# Side-chain recognition of a barstar family protein by a minibinder

The target was a barstar family protein from Bacillus.

Target sequence: MIEIEQKIKTLNEPFVHLVITDEIYELTKINFKDTFKYILIDGKKCMDVESLFNEFSTKMEFPDYFGRNWSAFDECINDLSWLSAQGYVMFISDVDQVLVKEDKDFRILMGILYDCCEEWLQGREYGEFITIPCPFHIILHSNMKIGSHTISRLKQIGIEEIDIIK

Starting binder sequence: MAFLFLIAGASERLRELLEEVYDEVRSRYYASFDEEYQAINELAAAVKEKMGDDLSISDKSALRRFRRDLLIEALEEEQ

Backbone model:
């Protein structure tokens, strides 16, 4: 876990990390900067698109005008002016449960999440809200029993180089 | 037509390439969402390669939004 602690503070790739462990408690030992925002997404609450939008909007405090579609979701996670921080770490527990029967939506979600990290790295000079470059890291979690399935699912949607941390 | 207005901020060169991609995607038959998804990603990657170092920050953002919206449209059409 020391390796992940150092990685989540940088503007260096990779920005998405997969932790396969039965000991999720070890993830609570990660030392975050006081200026970072830590976002806990419960993958068990994201099994369909509506539930996913509820979990993300609650945990990331999306504004009331959130349109509850993928385009609106993408705009919100690339804005976060209401959760201003010098860096973001999003932890998604039990990622194998996320959109578990909606593989097409899972592809859309993962594309948005990977792009989000890159967008925050570059900063945004256009649109409604201007952002400055900052680190945005995502920690995906699965238990040991299903870790190989999670890896296969990510590869199947075109994510060939997965940063697996043990 | 309205789709093309979503590439605001794109340079002239990028806009021309994205119009070609849009036309190609709309003219192809895809047997499944998976095929369309892969084709869209491959075409977007080819644009990024053709632009090389000429991609400004605004170009990168425009290309990302273009790919996103095209994939969302593909998903909605299957449903």
């Amino acid at each position: 876990m020391i390796e992940i602690e150092q990685k989540i503070k940088t503007l260096n790739e990779p920005f998405v990390h997969l932790v396969i462990t039965d000991e999720i408690y070890e993830l609570t030992k990660i030392n975050f900067k006081d200026t970072f925002k830590y976002i806990l997404i419960d993958g068990k609450k994201c099994m369909d698109v509506e539930s996913l939008f509820n979990e993300f909007s609650t945990k990331m405090e999306f504004p009331d005008y959130f349109g509850r579609n993928w385009s609106a979701f993408d705009e919100c996670i690339n804005d976060l002016s209401w959760l201003s921080a010098q860096g973001y770490v999003m932890f998604i527990s039990d990622v194998d449960q996320v959109l578990v029967k909606e593989d097409k939506d899972f592809r859309i979600l993962m594309g948005i999440l990977y792009d989000c990290c890159e967008e925050w790295l570059q900063g945004r000079e256009y649109g409604e809200f201007i952002t400055i470059p900052c680190p945005f890291h995502i920690i995906l979690h699965s238990n040991m029993k299903i870790g190989s399935h999670t890896i296969s699912r990510l590869k199947q949607i075109g994510i060939e180089e997965i940063d697996i941390i043990k | 037509m309205a789709f093309l207005f979503l590439i605001a901020g794109a340079s002239e060169r990028l806009r021309e390439l994205l119009e070609e991609v849009y036309d190609e995607v709309r003219s192809r038959y895809y047997a499944s969402f998976d095929e369309e998804y892969q084709a869209i990603n491959e075409l977007a990657a080819a644009v990024k390669e053709k632009m090389g170092d000429d991609l400004s920050i605004s170009d990168k953002s425009a290309l990302r939004r273009f790919r996103r919206d095209l994939l969302i449209e593909a998903l909605e059409e299957e449903q």

All structures and binding effects described here were computed, not measured.

## The periphery and the Lys104 contact

The first step was L4A, in binder helix 1, where Leu4 had no persistent contact with the target. In the L4A variant, predicted recognition was intact. Ala4 also stayed clear of the target, and a new hydrogen bond from binder Ser58 to target Glu125 brought no evident gain. The starting design was kept.

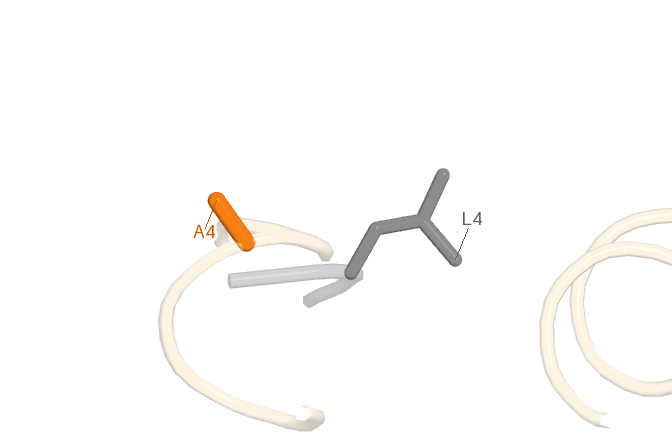
The L4A site, with no target residue near enough to draw; close-ups show old side chains in gray, new ones in orange and target residues in blue. Here and below, any dashes link polar atoms that lie close in one sampled model; some don't hold up in repeat predictions, and the text doesn't count them.

I57S+S61T altered binder helix 4, where Ile57 grazed target Gln122, Gly123 and Glu125, and Ser61 grazed target Glu119. Predicted affinity was maintained. Thr61 hydrogen-bonded to target Gln122, while binder Arg65 paired with target Glu119 but also approached target Arg124. Attraction and repulsion may have cancelled, and neither swap was retained.

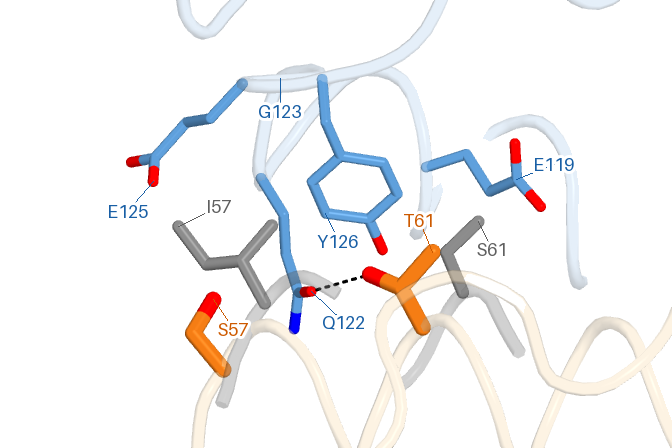
I57S+S61T beside target Glu119, Gln122, Gly123, Glu125 and Tyr126.

E78D shortened an acid at the end of binder helix 4 that lay against target Lys104 and formed a salt bridge with it. The swap was predicted to be favorable for binding and was carried forward. Asp78 made the same contacts, so these did not explain the gain, although a shorter side chain may lose less freedom on binding.

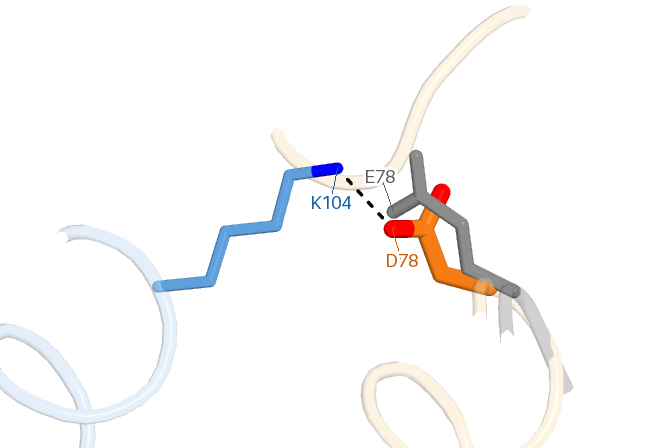
E78D beside target Lys104.

A8Q+N41E changed a binder loop residue and one in helix 3, neither in regular contact with the target. Versus the best design so far, the pair was predicted to bind far better, and both swaps were kept. Gln8 only brushed target Tyr126, and Glu41 found no lasting partner, but binder Phe33 now reached target Ile108. That added nonpolar contact may have helped, though the effect could not be assigned to either swap.

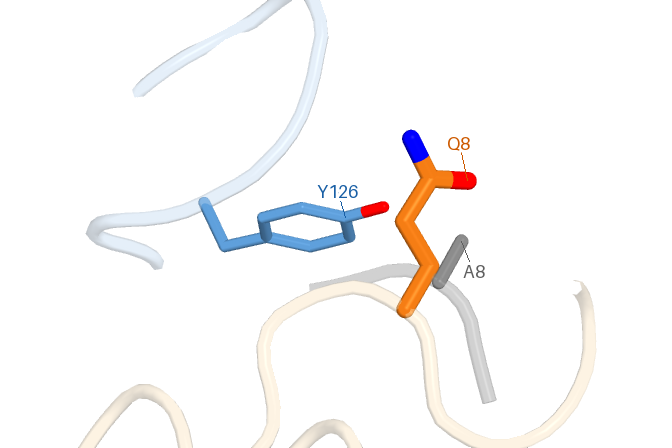
A8Q beside target Tyr126.

## The contact faces of helices 3 and 4

R64F+L75F placed aromatic rings in binder helix 4. Arg64 had formed salt bridges with target Asp74 and Glu119 and rested on Asp115, while Leu75 lay against target Lys104. With these swaps, predicted binding appeared greatly diminished, and they were dropped. Phe75 spread across target Trp70, Lys104, Asp105 and Ile108, and Phe64 lay on target Glu118 and Glu119. Covering acids with a ring that could not balance their charge was a likely cost.

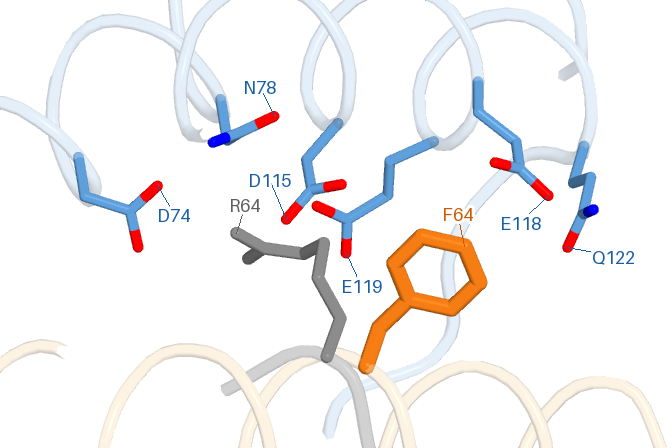
R64F with nearby target residues, including Asp74, Asp115, Glu118 and Glu119.

In Y37I+K60L, the outgoing residues were Tyr37 of binder helix 3, which leaned on target Arg107, and Lys60 of helix 4, which leaned on target Gln122. Introduced into the best design so far, the pair severely impaired predicted binding and was discarded. Both replacements kept those partners, but binder Phe33 lost target Ile108, and binder Arg65 lost target Tyr126. Isoleucine may have been a poorer match for arginine than a flat ring, though the swaps were not tested separately.

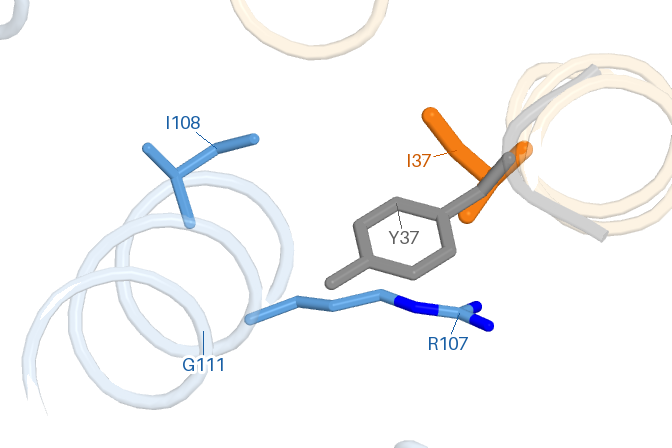
Y37I near target Arg107, Ile108 and Gly111.

F33M+I72K replaced binder Phe33, which sat on target Lys104 and Ile108, and binder Ile72, which sat on target Trp70 and Ser71. In this variant, predicted recognition was far poorer, and it was set aside. No reliable binding arrangement emerged. Pressing a charge against the tryptophan, or removing the ring beside the isoleucine, could each have weakened the nonpolar contact.

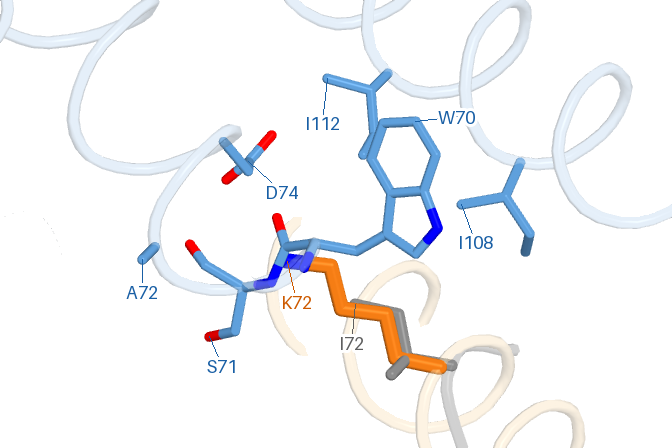
I72K, overlaid on the earlier design's pose, near target Trp70, Ser71, Asp74, Ile108 and Ile112.

## Around Arg107 and the neighboring helical surface

Q38D+D78S added an acid to binder helix 3 and removed one from helix 4. Gln38 had only skimmed target Arg107, whereas Asp78 formed a salt bridge with target Lys104. Computed affinity increased, and this became the best design so far. Asp38 formed a salt bridge with Arg107, which binder Phe33 now touched too. Ser78 hydrogen-bonded to Lys104 through both backbone and side chain, apparently making an acid unnecessary there. Either swap could have supplied the gain.

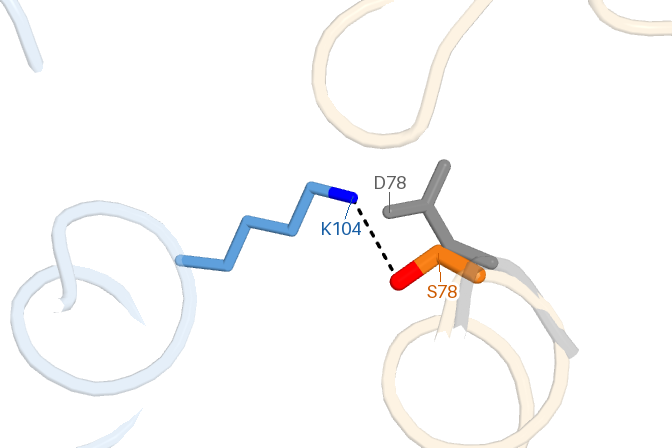
D78S beside target Lys104.

D38N then removed the charge from the binder aspartate paired with target Arg107. The swap was predicted to be neutral for binding. Asn38 hydrogen-bonded to the same arginine, suggesting that a short polar partner sufficed. The design retained Asp38.

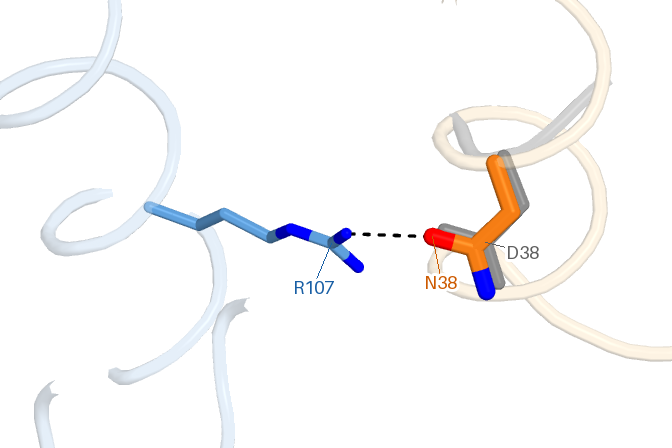
D38N beside target Arg107.

R68D+I72F changed adjacent turns of binder helix 4. Arg68 had lain across target Gly111 and Ile112, with a hydrogen bond to the Gly111 backbone and a salt bridge to Asp115; Ile72 rested on target Trp70 and Ser71. Versus the best design so far, the pair was predicted to bind far worse and was not kept. The complex could not be modelled with confidence. Asp68 would probably have repelled target Asp115, and the larger Phe72 may have crowded its site.

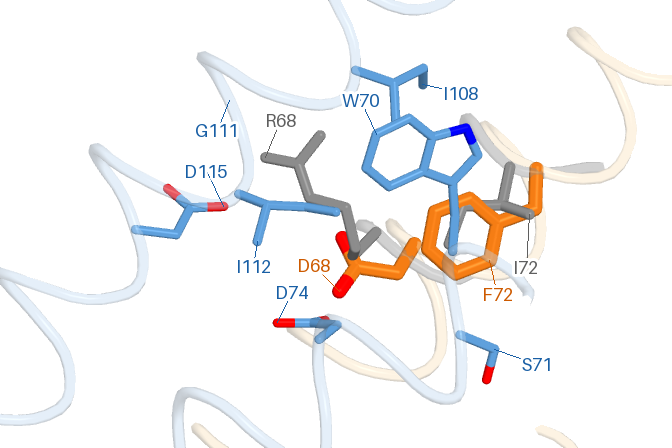
R68D+I72F near target Trp70, Ser71, Gly111, Ile112 and Asp115.

R65Y+I72L again replaced the binder isoleucine on target Trp70 and Ser71, together with binder Arg65, which only grazed target Glu75. In the presence of these swaps, predicted binding appeared unaffected, and they were not adopted. Tyr65 remained marginal. Leu72 preserved the old contacts and reached target Ile108, as binder Leu75 lost touch with it. An aliphatic side chain of similar size evidently fitted at position 72.

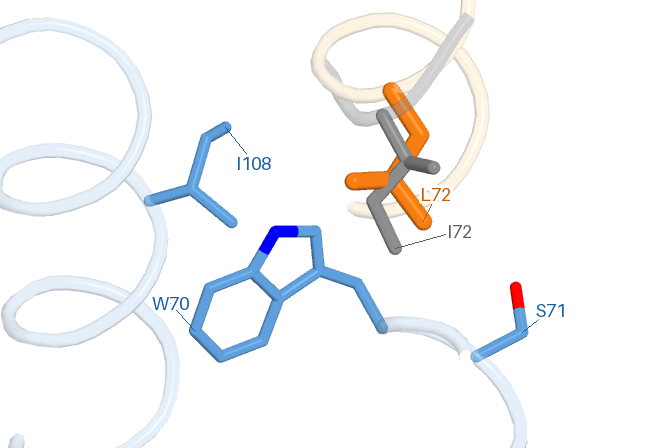
I72L beside target Trp70, Ser71 and Ile108.

R67Y+R68V removed the binder arginines that formed salt bridges with target Asp115; Arg68 also engaged target Gly111 and Ile112. Introduced into the best design so far, the change sharply impaired predicted binding and was rejected. The binder shifted, with Tyr67 hydrogen-bonding to target Arg107 and Val68 touching only Gly111. Binder Phe33 lost target Arg107 and Ile108, and binder Asp34 moved from Arg107 to target Lys104. The arginines had probably helped hold the binder in register.

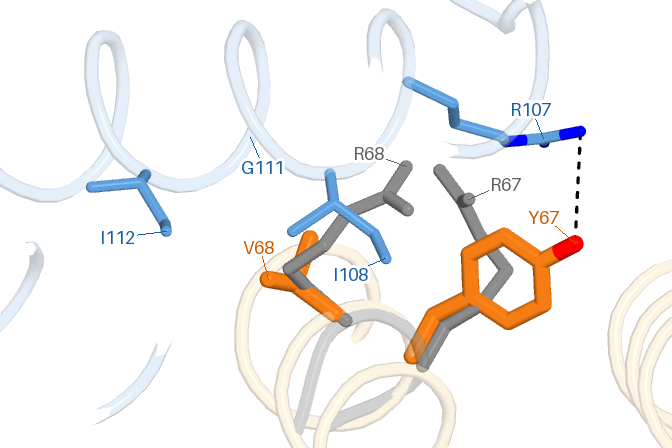
R67Y+R68V near target Arg107, Ile108, Gly111 and Ile112, with the old binder overlaid on the new pose.

## The Glu125 loop and the Lys104–Ile108 patch

I57K+F66V altered binder helix 4, where Ile57 now rested on target Glu125 and Phe66 had no consistent target contact. In this variant, predicted recognition was preserved. Lys57 gained a salt bridge to target Glu125 and hydrogen bonding to Gln122, while Val66 stayed out of contact. Polar bonds at an exposed loop may only have replaced bonds to water. Neither swap was carried forward.

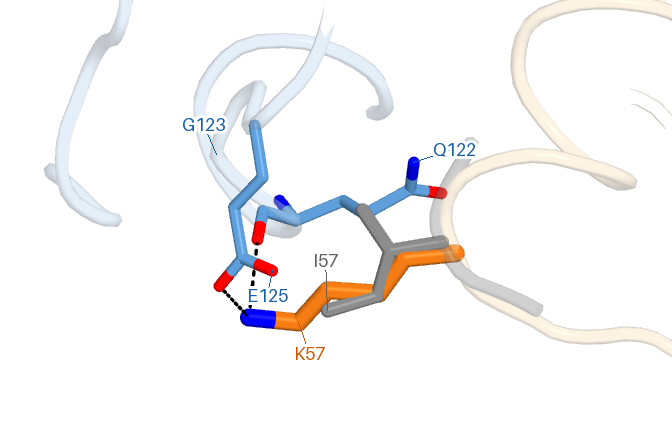
I57K beside target Gln122, Gly123 and Glu125.

D34Y replaced a binder helix 3 aspartate that formed a salt bridge with target Arg107. Predicted affinity decreased relative to the best design so far, so Asp34 stayed. Tyr34 lay against target Lys104 and Arg107, but the salt bridge was gone and binder Phe33 lost Arg107. The added bulk apparently did not repay those losses.

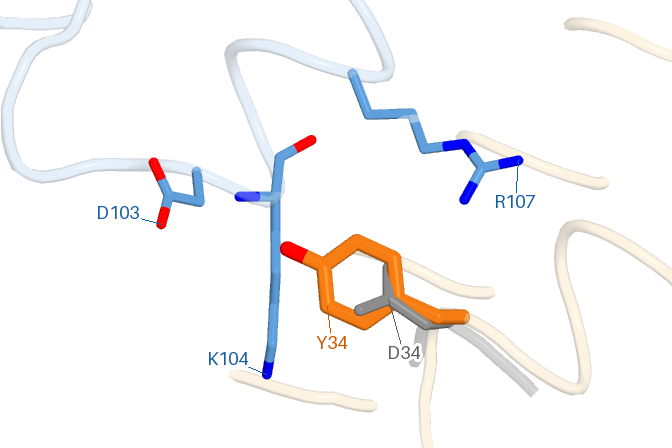
D34Y near target Asp103, Lys104 and Arg107.

L75F was next tried alone, with binder Leu75 now touching target Lys104, Asp105 and Ile108. It was predicted to be unfavorable for binding and was dropped. Phe75 additionally reached target Trp70, but binder Phe33, Ile72 and Ser78 each lost an interaction, and binder Asp69 approached the like-charged target Asp74. The ring seemed to unsettle its neighbors. The loss was smaller than with R64F+L75F, hinting that R64F had carried its own cost, although the parent designs differed.

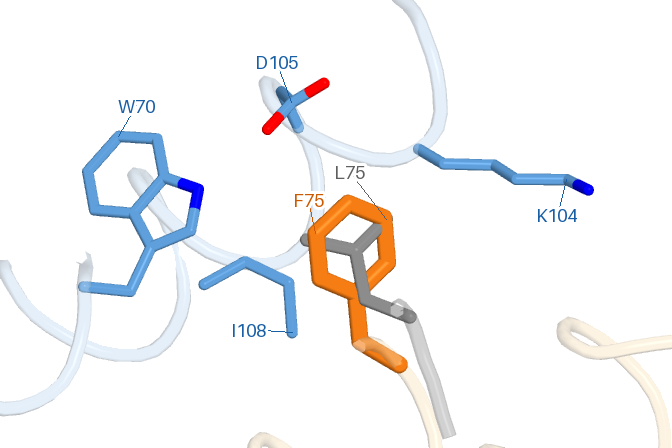
L75F among target Trp70, Lys104, Asp105 and Ile108.

F33I+D38Y changed binder Phe33, which covered target Lys104, Arg107 and Ile108, and binder Asp38, which paired with Arg107. Versus the best design so far, the pair was predicted to bind far worse and was discarded. No trustworthy bound structure was obtained. Loss of the ring was a plausible cause, as with F33M+I72K, but crowding by Tyr38 could not be excluded.

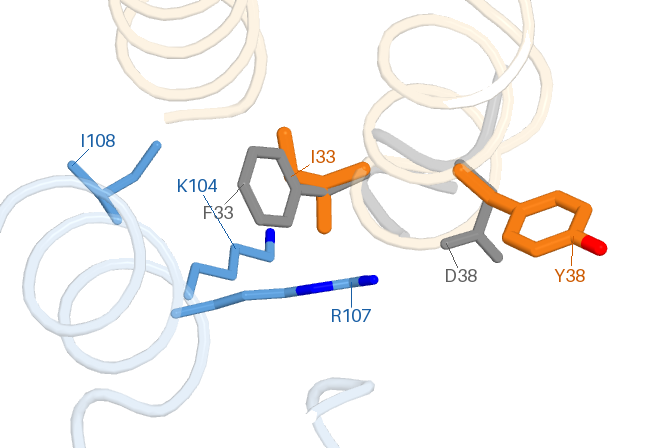
F33I+D38Y, overlaid on the earlier design's pose, near target Lys104, Arg107 and Ile108.

## The interface as a whole

The best design overall arose at the Q38D+D78S step and differed from the start by A8Q+Q38D+N41E+E78S. Its interface was modelled confidently, and it was predicted to bind far better than the starting design.

Final binder sequence: MAFLFLIQGASERLRELLEEVYDEVRSRYYASFDEEYDAIEELAAAVKEKMGDDLSISDKSALRRFRRDLLIEALEESQ

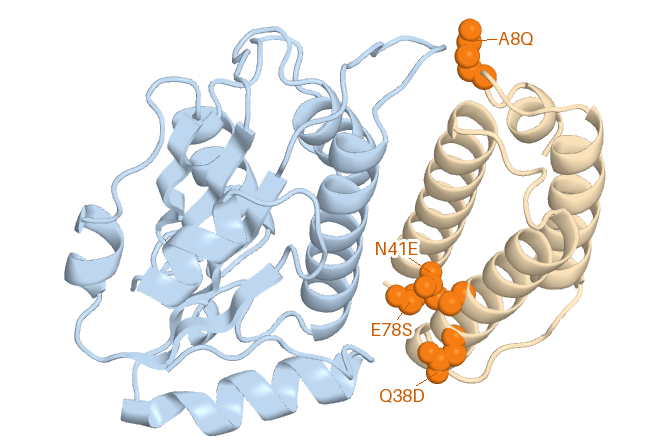
The final complex, with the target in pale blue, the binder in pale orange and side chains that differ from the start as orange spheres.

The predictions favored a binder that matched the target's charged patches and fitted snugly between them. Binder Arg64, Arg67 and Arg68 met target Asp74, Asp115 and Glu119. Target Arg107 was best served by an acid at binder position 34 and aspartate or asparagine at 38, while target Lys104 suited a short polar residue at 78. Packing came from binder Phe33 and Tyr37 on the target's Lys104–Ile108 stretch, isoleucine or leucine at 72 against target Trp70, and leucine at 75.

The predictions argued against aromatic bulk at binder positions 34 and 75. They also disfavored replacing those arginines, Phe33, Tyr37 or Lys60, or putting a charge or ring at 72, though that evidence came only from paired swaps. Extra polar bonds near target Gln122 and Glu125 brought no predicted gain.